# Antibody Fv design against a Sel1 repeat protein

The target is a Sel1 repeat family protein from the Pseudomonas fluorescens group.

Target sequence: MRVAEWLLDSPRLGDSRNAKHLAGRLLKQPAREGVVAAQSRLGQLMCRECGNARDRRIGQDLLRQAARAGDRRAQQELGLLED

Starting Fv, with heavy chain (HC) and light chain (LC) each numbered sequentially: VH: QVQLQESGPGLVAPSQSLSITCTVSGFSLTSHSVNWVRQPPGKGLEWLGMIRIMDVTLYNSALKSRLSISKDNSKSQVFLKMNSLHTDDTARYYCARSRKLTLYYWGQGTTVTVSS VL: DIVLTQSPASLSASVGETVTITCRASGNMENYLAWYQQKQGKSPQLLVYYASNLADGVPSRFSGSGSGTQYSLKINSLQPDDFGSYYCQHLGLPYTFGGGTKLEIK

Predicted complex (target, then binder):
């Protein structure tokens, strides 16, 4: 969890494709275990970085789970997706 | 065309409850959030709260104990309830739909006066 | 919750003048700020989103700028149709509005 956050929040590393892929891999297990912050960050990554509709749907479902638990990042991200 | 229209009681006595209905068209409540905003006469805008998809709500923290927002997706209606009214609750009440976080689509608003 | 302080609260200006309205935040908004115009008796209308992007149909004499906790709306060459009230809003949840600026014809 902390390594993934450091990768994404770094001013230089956070925009790197490789850093985003590594953060995504690190977030999967905490997200499966119900860690709300991991669901929020992984959901955000999958919605912004996905190349297909399947990953977008999975990302949105993760964001919905985190938002139901009160996570403001997830709530904000879902709002950005409403067109 | 996205449209929102508010319908409320007009006049309500203090200590009673306010109920306002927002009827929407041109979009689905299963895919978009709706917000409530009020404006006292001659004063500024105050965000009251929102209801998101899956019935998740968020409220203005100063008013949270008195507010309830709900919806009926099949009727395309969103409901605002406010308890324990004061004369300070006199305002024009708007519903609005966001577009990428901005409050882009607004109803015309309905005026509610709280008076004896 | 972010508190927004608009200044001035009211302003008189003549057609053709340039005016600037400011919005100061209690915390960093990261450019998640919108400006709305409200004409007397009408619903608010979006002018600017994400600090500096003009909404569709808004004349280019309007511009938004700023970052962090300090943001401005500038209106060049005021027209008669520009008089009314202006509100800033934080686009982060929970939403908050500034207190408004009333722009009147001198």

All structures and effects described here come from a structural model, so they are plausible predictions that no measurement has verified.

## CDR-H2 and CDR-L3 against the helical surface

The first variant, HC I53S in CDR-H2, gives a large predicted gain over the starting design. HC Ile53 lies against target Arg64, whereas the smaller, polar serine has no lasting contact with the target. Removing the branched side chain may let the loop settle differently: the neighboring HC Arg52 moves from target Gln75 to Leu78 and forms a salt bridge with target Glu82. This variant becomes the parent, the design on which new replacements are made and against which they are judged.

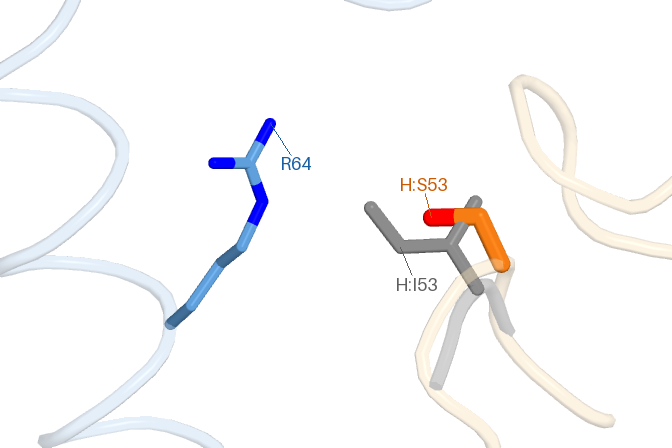
HC I53S beside target Arg64, with the old side chain in gray, the new one in orange and target residues in blue. Only one of the repeated predictions is pictured each time, with dashes for its possible hydrogen bonds; only those that persist from model to model count as bonds in the text.

In CDR-L3, LC P94F is computed to be strongly unfavorable. LC Pro94 only grazes target Arg72 in the parent, but with phenylalanine the model cannot place the Fv reliably. Proline restricts the backbone, so its value probably lies in shaping the loop. It stays.

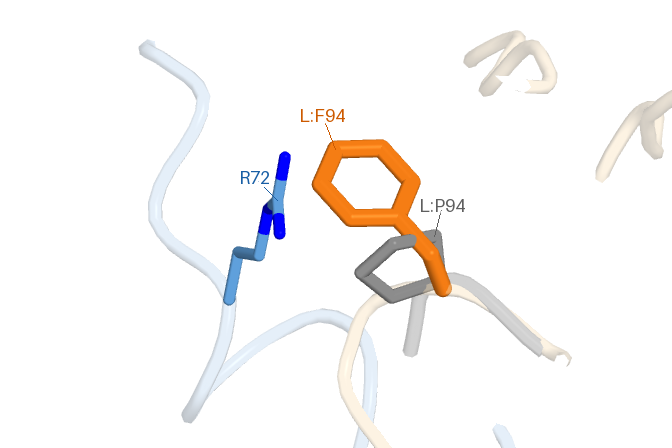
LC P94F near target Arg72, with the variant superimposed on the parent's pose.

## The heavy chain around target Glu82 and Asp83

HC R99T, in CDR-H3, brings a predicted loss. HC Arg99 rests against target Asp83 and forms a salt bridge with it. Threonine still touches that residue but has no positive charge to pair with the carboxylate. The charge pair therefore seems to matter beyond simple contact, and the parent keeps arginine.

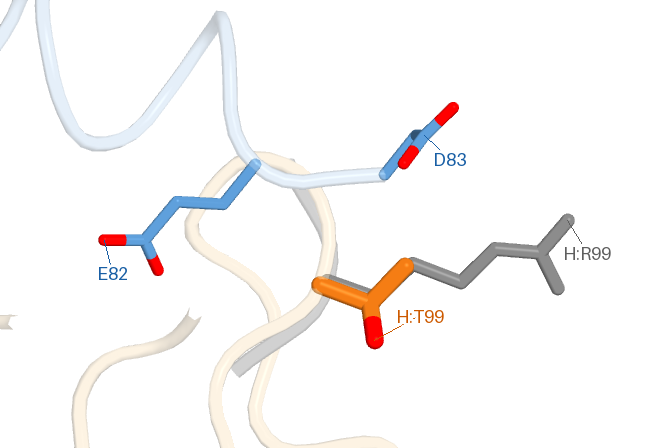
HC R99T with target Glu82 and Asp83.

The CDR-H2 replacement HC R52N leaves the prediction essentially unchanged. The arginine's packing on target Leu78 and its salt bridge to target Glu82 disappear, and asparagine makes no steady contact of its own. Meanwhile HC His32 comes to rest against Glu82. This salt bridge appears dispensable, perhaps because HC Ser33 and Ser98 already offer the glutamate hydrogen bonds. With no advantage, the replacement is not adopted.

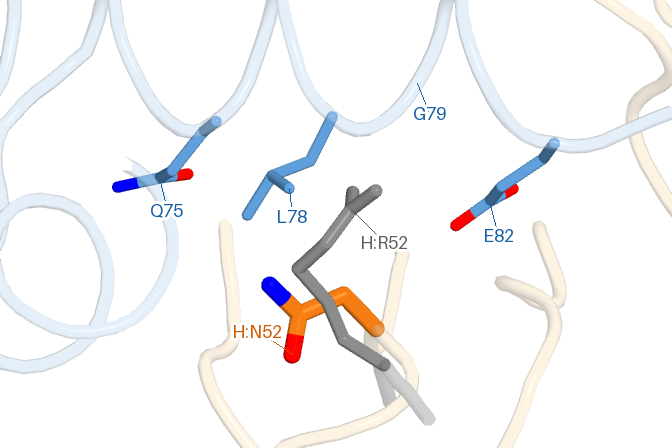
HC R52N among target Gln75, Leu78, Gly79 and Glu82.

At the base of CDR-H3, HC R97Y is computed to be unfavorable. HC Arg97 donates a hydrogen bond to the backbone of target Asp83, and tyrosine finds no stable partner. Contacts shift elsewhere too: HC His32 meets target Glu82, HC Val56 meets target Ala67 and Gln75, and HC Arg52 leaves target Leu78. The added packing apparently does not make up for the lost contacts, so Arg97 remains.

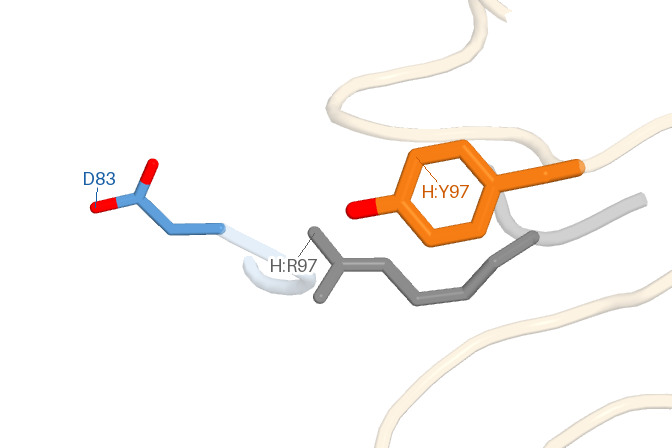
HC R97Y next to target Asp83.

A large predicted loss follows from HC K100W. In the parent, this CDR-H3 lysine forms a backbone-to-backbone hydrogen bond with target Glu82 and lies against target Asp83. The tryptophan variant has no dependable docked arrangement. Tryptophan could in principle make the same backbone bond, which suggests that the side chain also matters, possibly through its flexibility or its positive charge near the acidic residues. Lysine is retained.

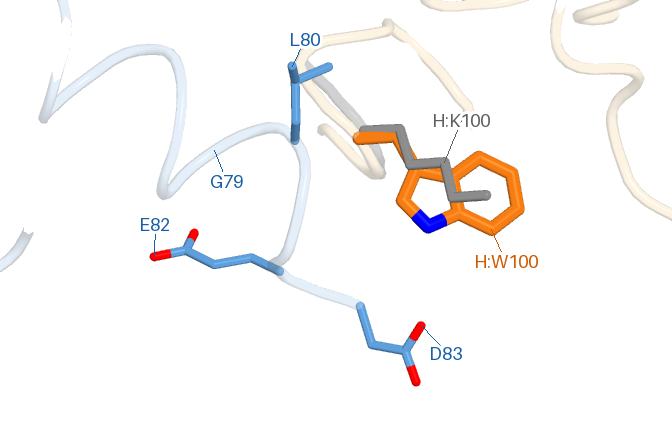
HC K100W with target Gly79, Leu80, Glu82 and Asp83.

HC Y104D, further along CDR-H3, is also computed to be strongly unfavorable. Neither tyrosine nor aspartate holds a contact with the target, yet the hydrogen bonds from HC Arg97 to target Asp83 and from HC Lys100 to target Glu82 are lost. HC Val56 picks up target Ala67. The aromatic ring may support the loop's shape, or the new negative charge may disturb its basic residues. The parent keeps its tyrosine.

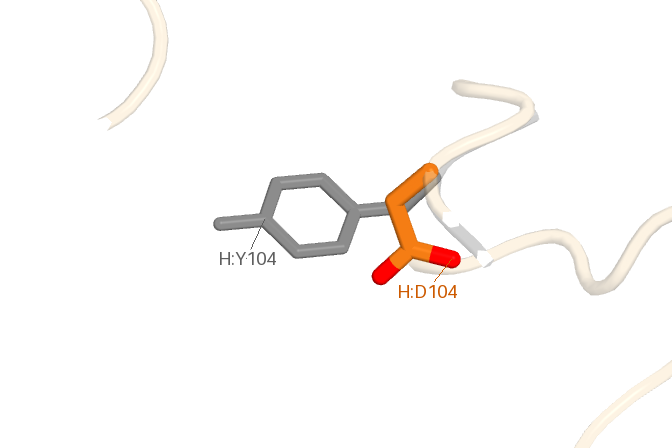
HC Y104D, with no target residue near enough to be drawn.

## Beside target Arg72 and Gln75

With HC L58I in CDR-H2, the computed result is about level with the parent. Leucine brushes target Arg72 and Gln75, while isoleucine sits more firmly on Gln75. The backbone of LC Leu93 gains a hydrogen bond to target Arg72, and HC Arg52 loses its packing on target Leu78. These similarly sized hydrophobic residues seem interchangeable here, and leucine stays.

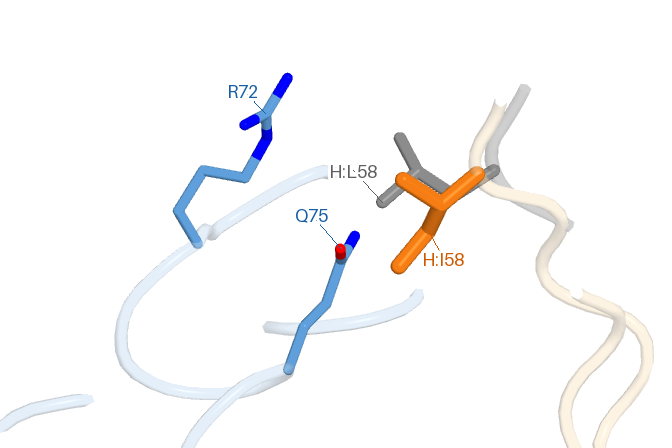
HC L58I beside target Arg72 and Gln75.

LC P94L produces a large predicted loss. As with phenylalanine, giving up the proline and its light touch on target Arg72 leaves the binding geometry uncertain. An aliphatic and an aromatic replacement now behave alike, which supports a role for proline in holding CDR-L3 in shape, although both could also be too large. The parent is unchanged.

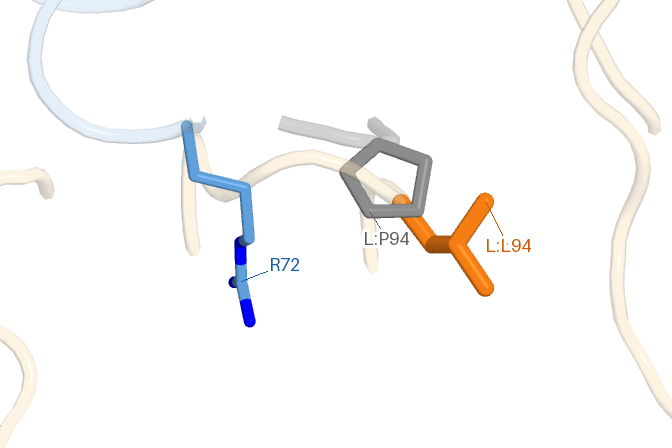
LC P94L near target Arg72.

## The heavy-chain loops near target Glu82

The variant HC K100S is computed to be strongly unfavorable. The lysine's backbone bond to target Glu82 and its packing on target Asp83 give way to a complex that the model cannot resolve with confidence. Since small serine fares as poorly as tryptophan, excess bulk cannot be the whole explanation. The position probably needs lysine's length, its charge or both, and Lys100 is kept.

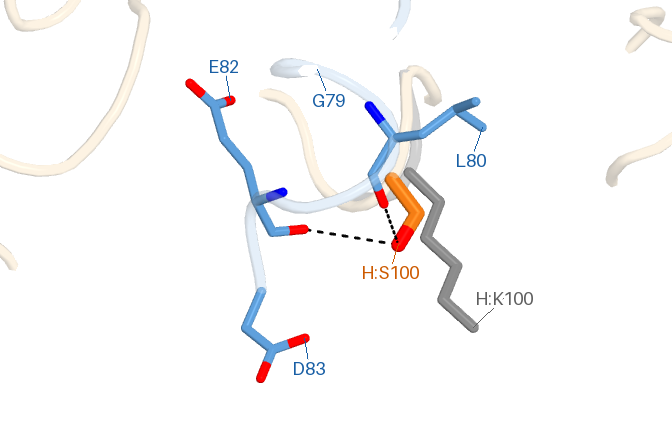
HC K100S with target Gly79, Leu80, Glu82 and Asp83.

In CDR-H1, HC S31Q makes no appreciable predicted difference. Serine and glutamine both make only glancing contact with target Glu82. The position seems peripheral enough to accept a longer polar side chain without benefiting from it, so serine remains.

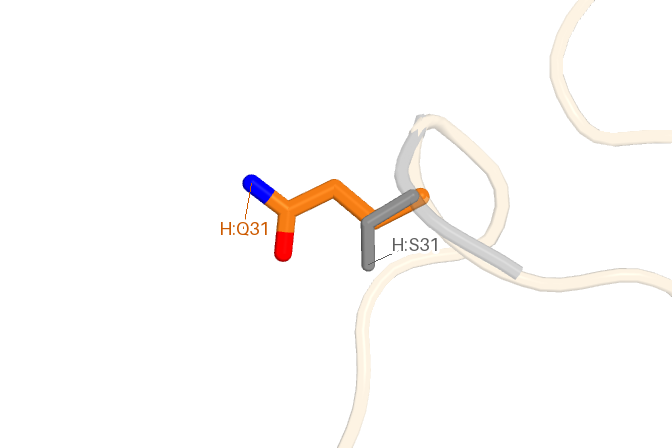
HC S31Q, shown without target residues because none is close enough.

For HC R52K, the prediction is a large loss. Arginine packs against target Leu78 and pairs with target Glu82, but the lysine variant has no trustworthy placement on the target despite keeping the charge. Loss of the salt bridge is an unlikely cause, because asparagine gives it up at no cost. The contacts do not explain this result, and lysine is set aside.

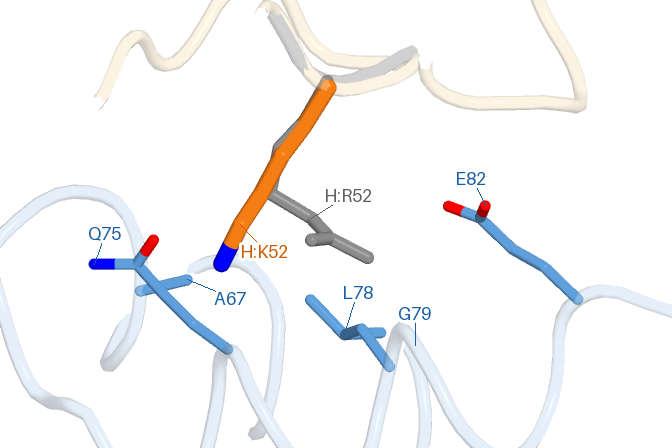
HC R52K superimposed on the parent's pose, with target Ala67, Gln75, Leu78, Gly79 and Glu82.

HC S33L, in CDR-H1, is computed to be highly unfavorable. HC Ser33 hydrogen-bonds to target Glu82 through its backbone and its side chain, and with leucine the model finds no convincing binding mode. Leucine removes the hydroxyl and puts nonpolar bulk beside a carboxylate, which likely disrupts this close polar fit. Serine stays in the parent.

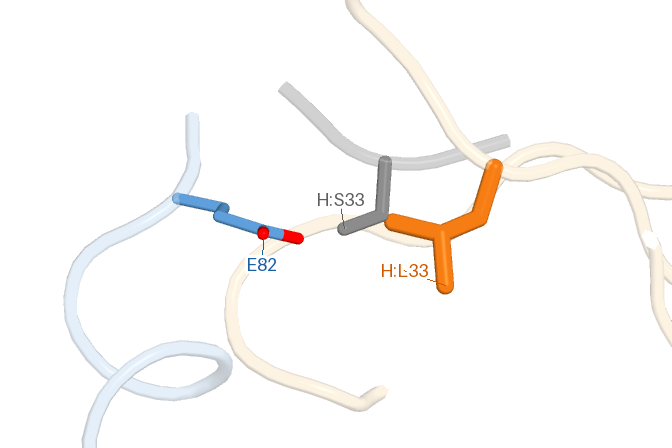
HC S33L next to target Glu82.

Another replacement in CDR-H2, HC R52F, yields a predicted gain. Phenylalanine gives up the arginine's salt bridge to target Glu82 and its contact with target Leu78, and lies against target Gln75 instead. HC Met54 takes over the packing on Leu78. Given that asparagine is neutral and lysine costly, the benefit plausibly comes from aromatic packing on the helix and the accompanying methionine contact, more than from removing a charge. This variant, which also carries HC I53S, becomes the parent.

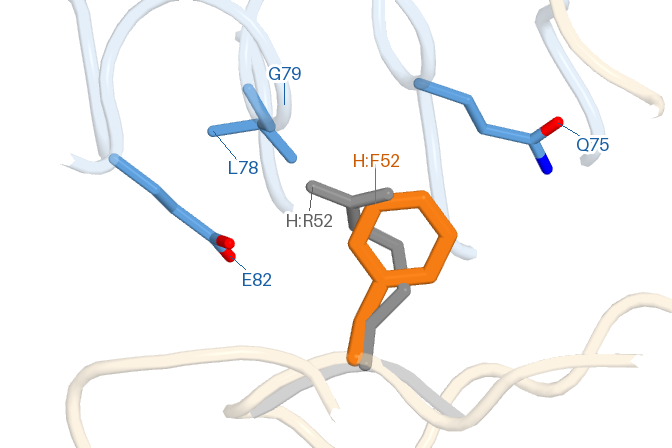
HC R52F among target Gln75, Leu78, Gly79 and Glu82.

## CDR-L3 and CDR-H2 around target Gln75

LC L93M leads to a large predicted loss against the new parent. LC Leu93 packs against target Gln75 while its backbone hydrogen-bonds to target Arg72 and Gln76. Methionine preserves only the packing. The backbone bond from LC Leu91 to target Gln76 also goes, as does the salt bridge between HC Arg99 and target Asp83. Branched leucine may position CDR-L3 in a way that the more flexible methionine cannot, with effects reaching across the interface. Leucine is retained.

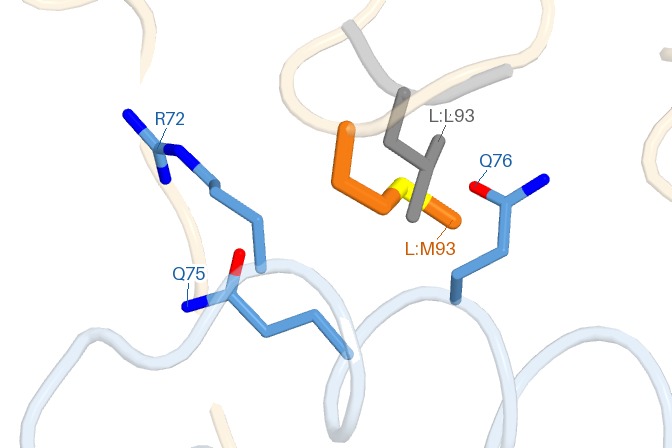
LC L93M with target Arg72, Gln75 and Gln76.

The CDR-H2 variant HC T57E is computed to be unfavorable. Neither threonine nor glutamate has a persistent target contact, so the contacts offer no explanation. Threonine's preference for an extended backbone may help support the loop, and it stays.

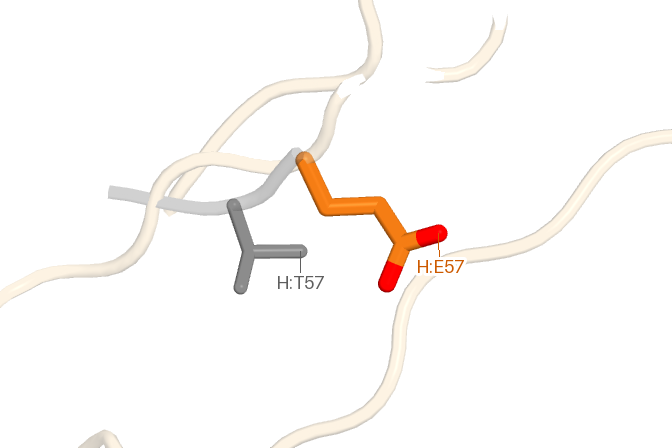
HC T57E, with no target residue within drawing range.

Next door, HC L58A gives a predicted loss. The leucine's light contacts with target Arg72 and Gln75 vanish with alanine. Together with the neutral result for isoleucine on the earlier parent, this suggests that the position needs hydrophobic volume more than one exact shape. Leucine is kept.

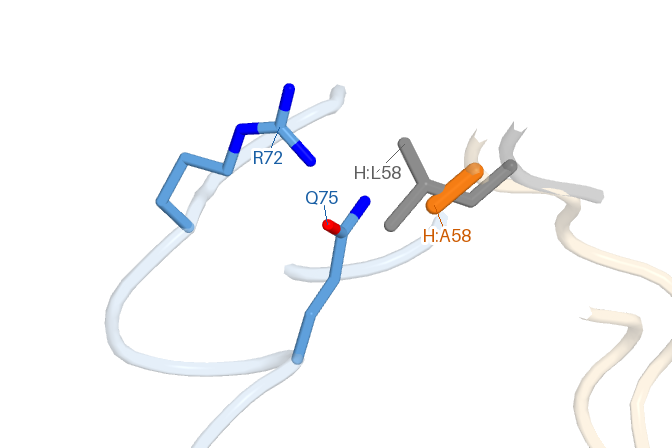
HC L58A beside target Arg72 and Gln75.

## The assembled interface

The best design overall carries HC I53S and HC R52F. It represents a large predicted gain over the start, and its modelled interface is of moderate confidence.

Its sequence is: VH: QVQLQESGPGLVAPSQSLSITCTVSGFSLTSHSVNWVRQPPGKGLEWLGMIFSMDVTLYNSALKSRLSISKDNSKSQVFLKMNSLHTDDTARYYCARSRKLTLYYWGQGTTVTVSS VL: DIVLTQSPASLSASVGETVTITCRASGNMENYLAWYQQKQGKSPQLLVYYASNLADGVPSRFSGSGSGTQYSLKINSLQPDDFGSYYCQHLGLPYTFGGGTKLEIK

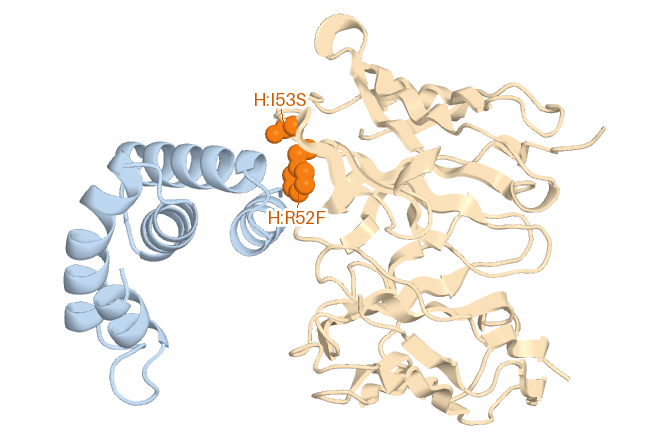
The whole final complex, with the target in pale blue, the Fv in pale orange and the side chains that differ from the start as orange spheres.

## What this target wants from a binder

At target Glu82 and Asp83, the loop residues that end the sequence shown, the predictions favor hydrogen-bond donors and basic side chains. HC Ser33, Ser98 and the backbone of Lys100 bond to Glu82. HC His32 and Arg97 bond to the backbone of Asp83, while HC Arg99 supplies the salt bridge. Ser33, Arg97, Arg99 and Lys100 all do better than the replacements tried, and HC Tyr104 seems to support this arrangement without touching the target.

Along the helices, the predictions favor an aromatic ring at HC 52 against target Gln75, a small serine at HC 53, and leucine or isoleucine at HC 58. HC Met54 covers target Arg64, Arg68 and Leu78, and HC Val56 also meets Arg68. HC Leu101 packs against target Gln76, Gly79 and Leu80 and makes a backbone bond with Gly79. These three HC residues have not been varied, so their preferences remain open.

In CDR-L3, the backbone of LC Leu91 bonds to target Gln76, and that of LC Leu93 to Arg72 and Gln76. The predictions favor keeping LC Leu93 and Pro94, probably because they set the shape of that backbone.

The predictions argue against nonpolar bulk at HC 33, removing the positive charges of CDR-H3, placing aspartate at HC 104 or glutamate at HC 57, and trimming HC 58 to alanine. Even replacements that look conservative call for caution, since lysine at HC 52 and methionine at LC 93 are both computed to be strongly unfavorable.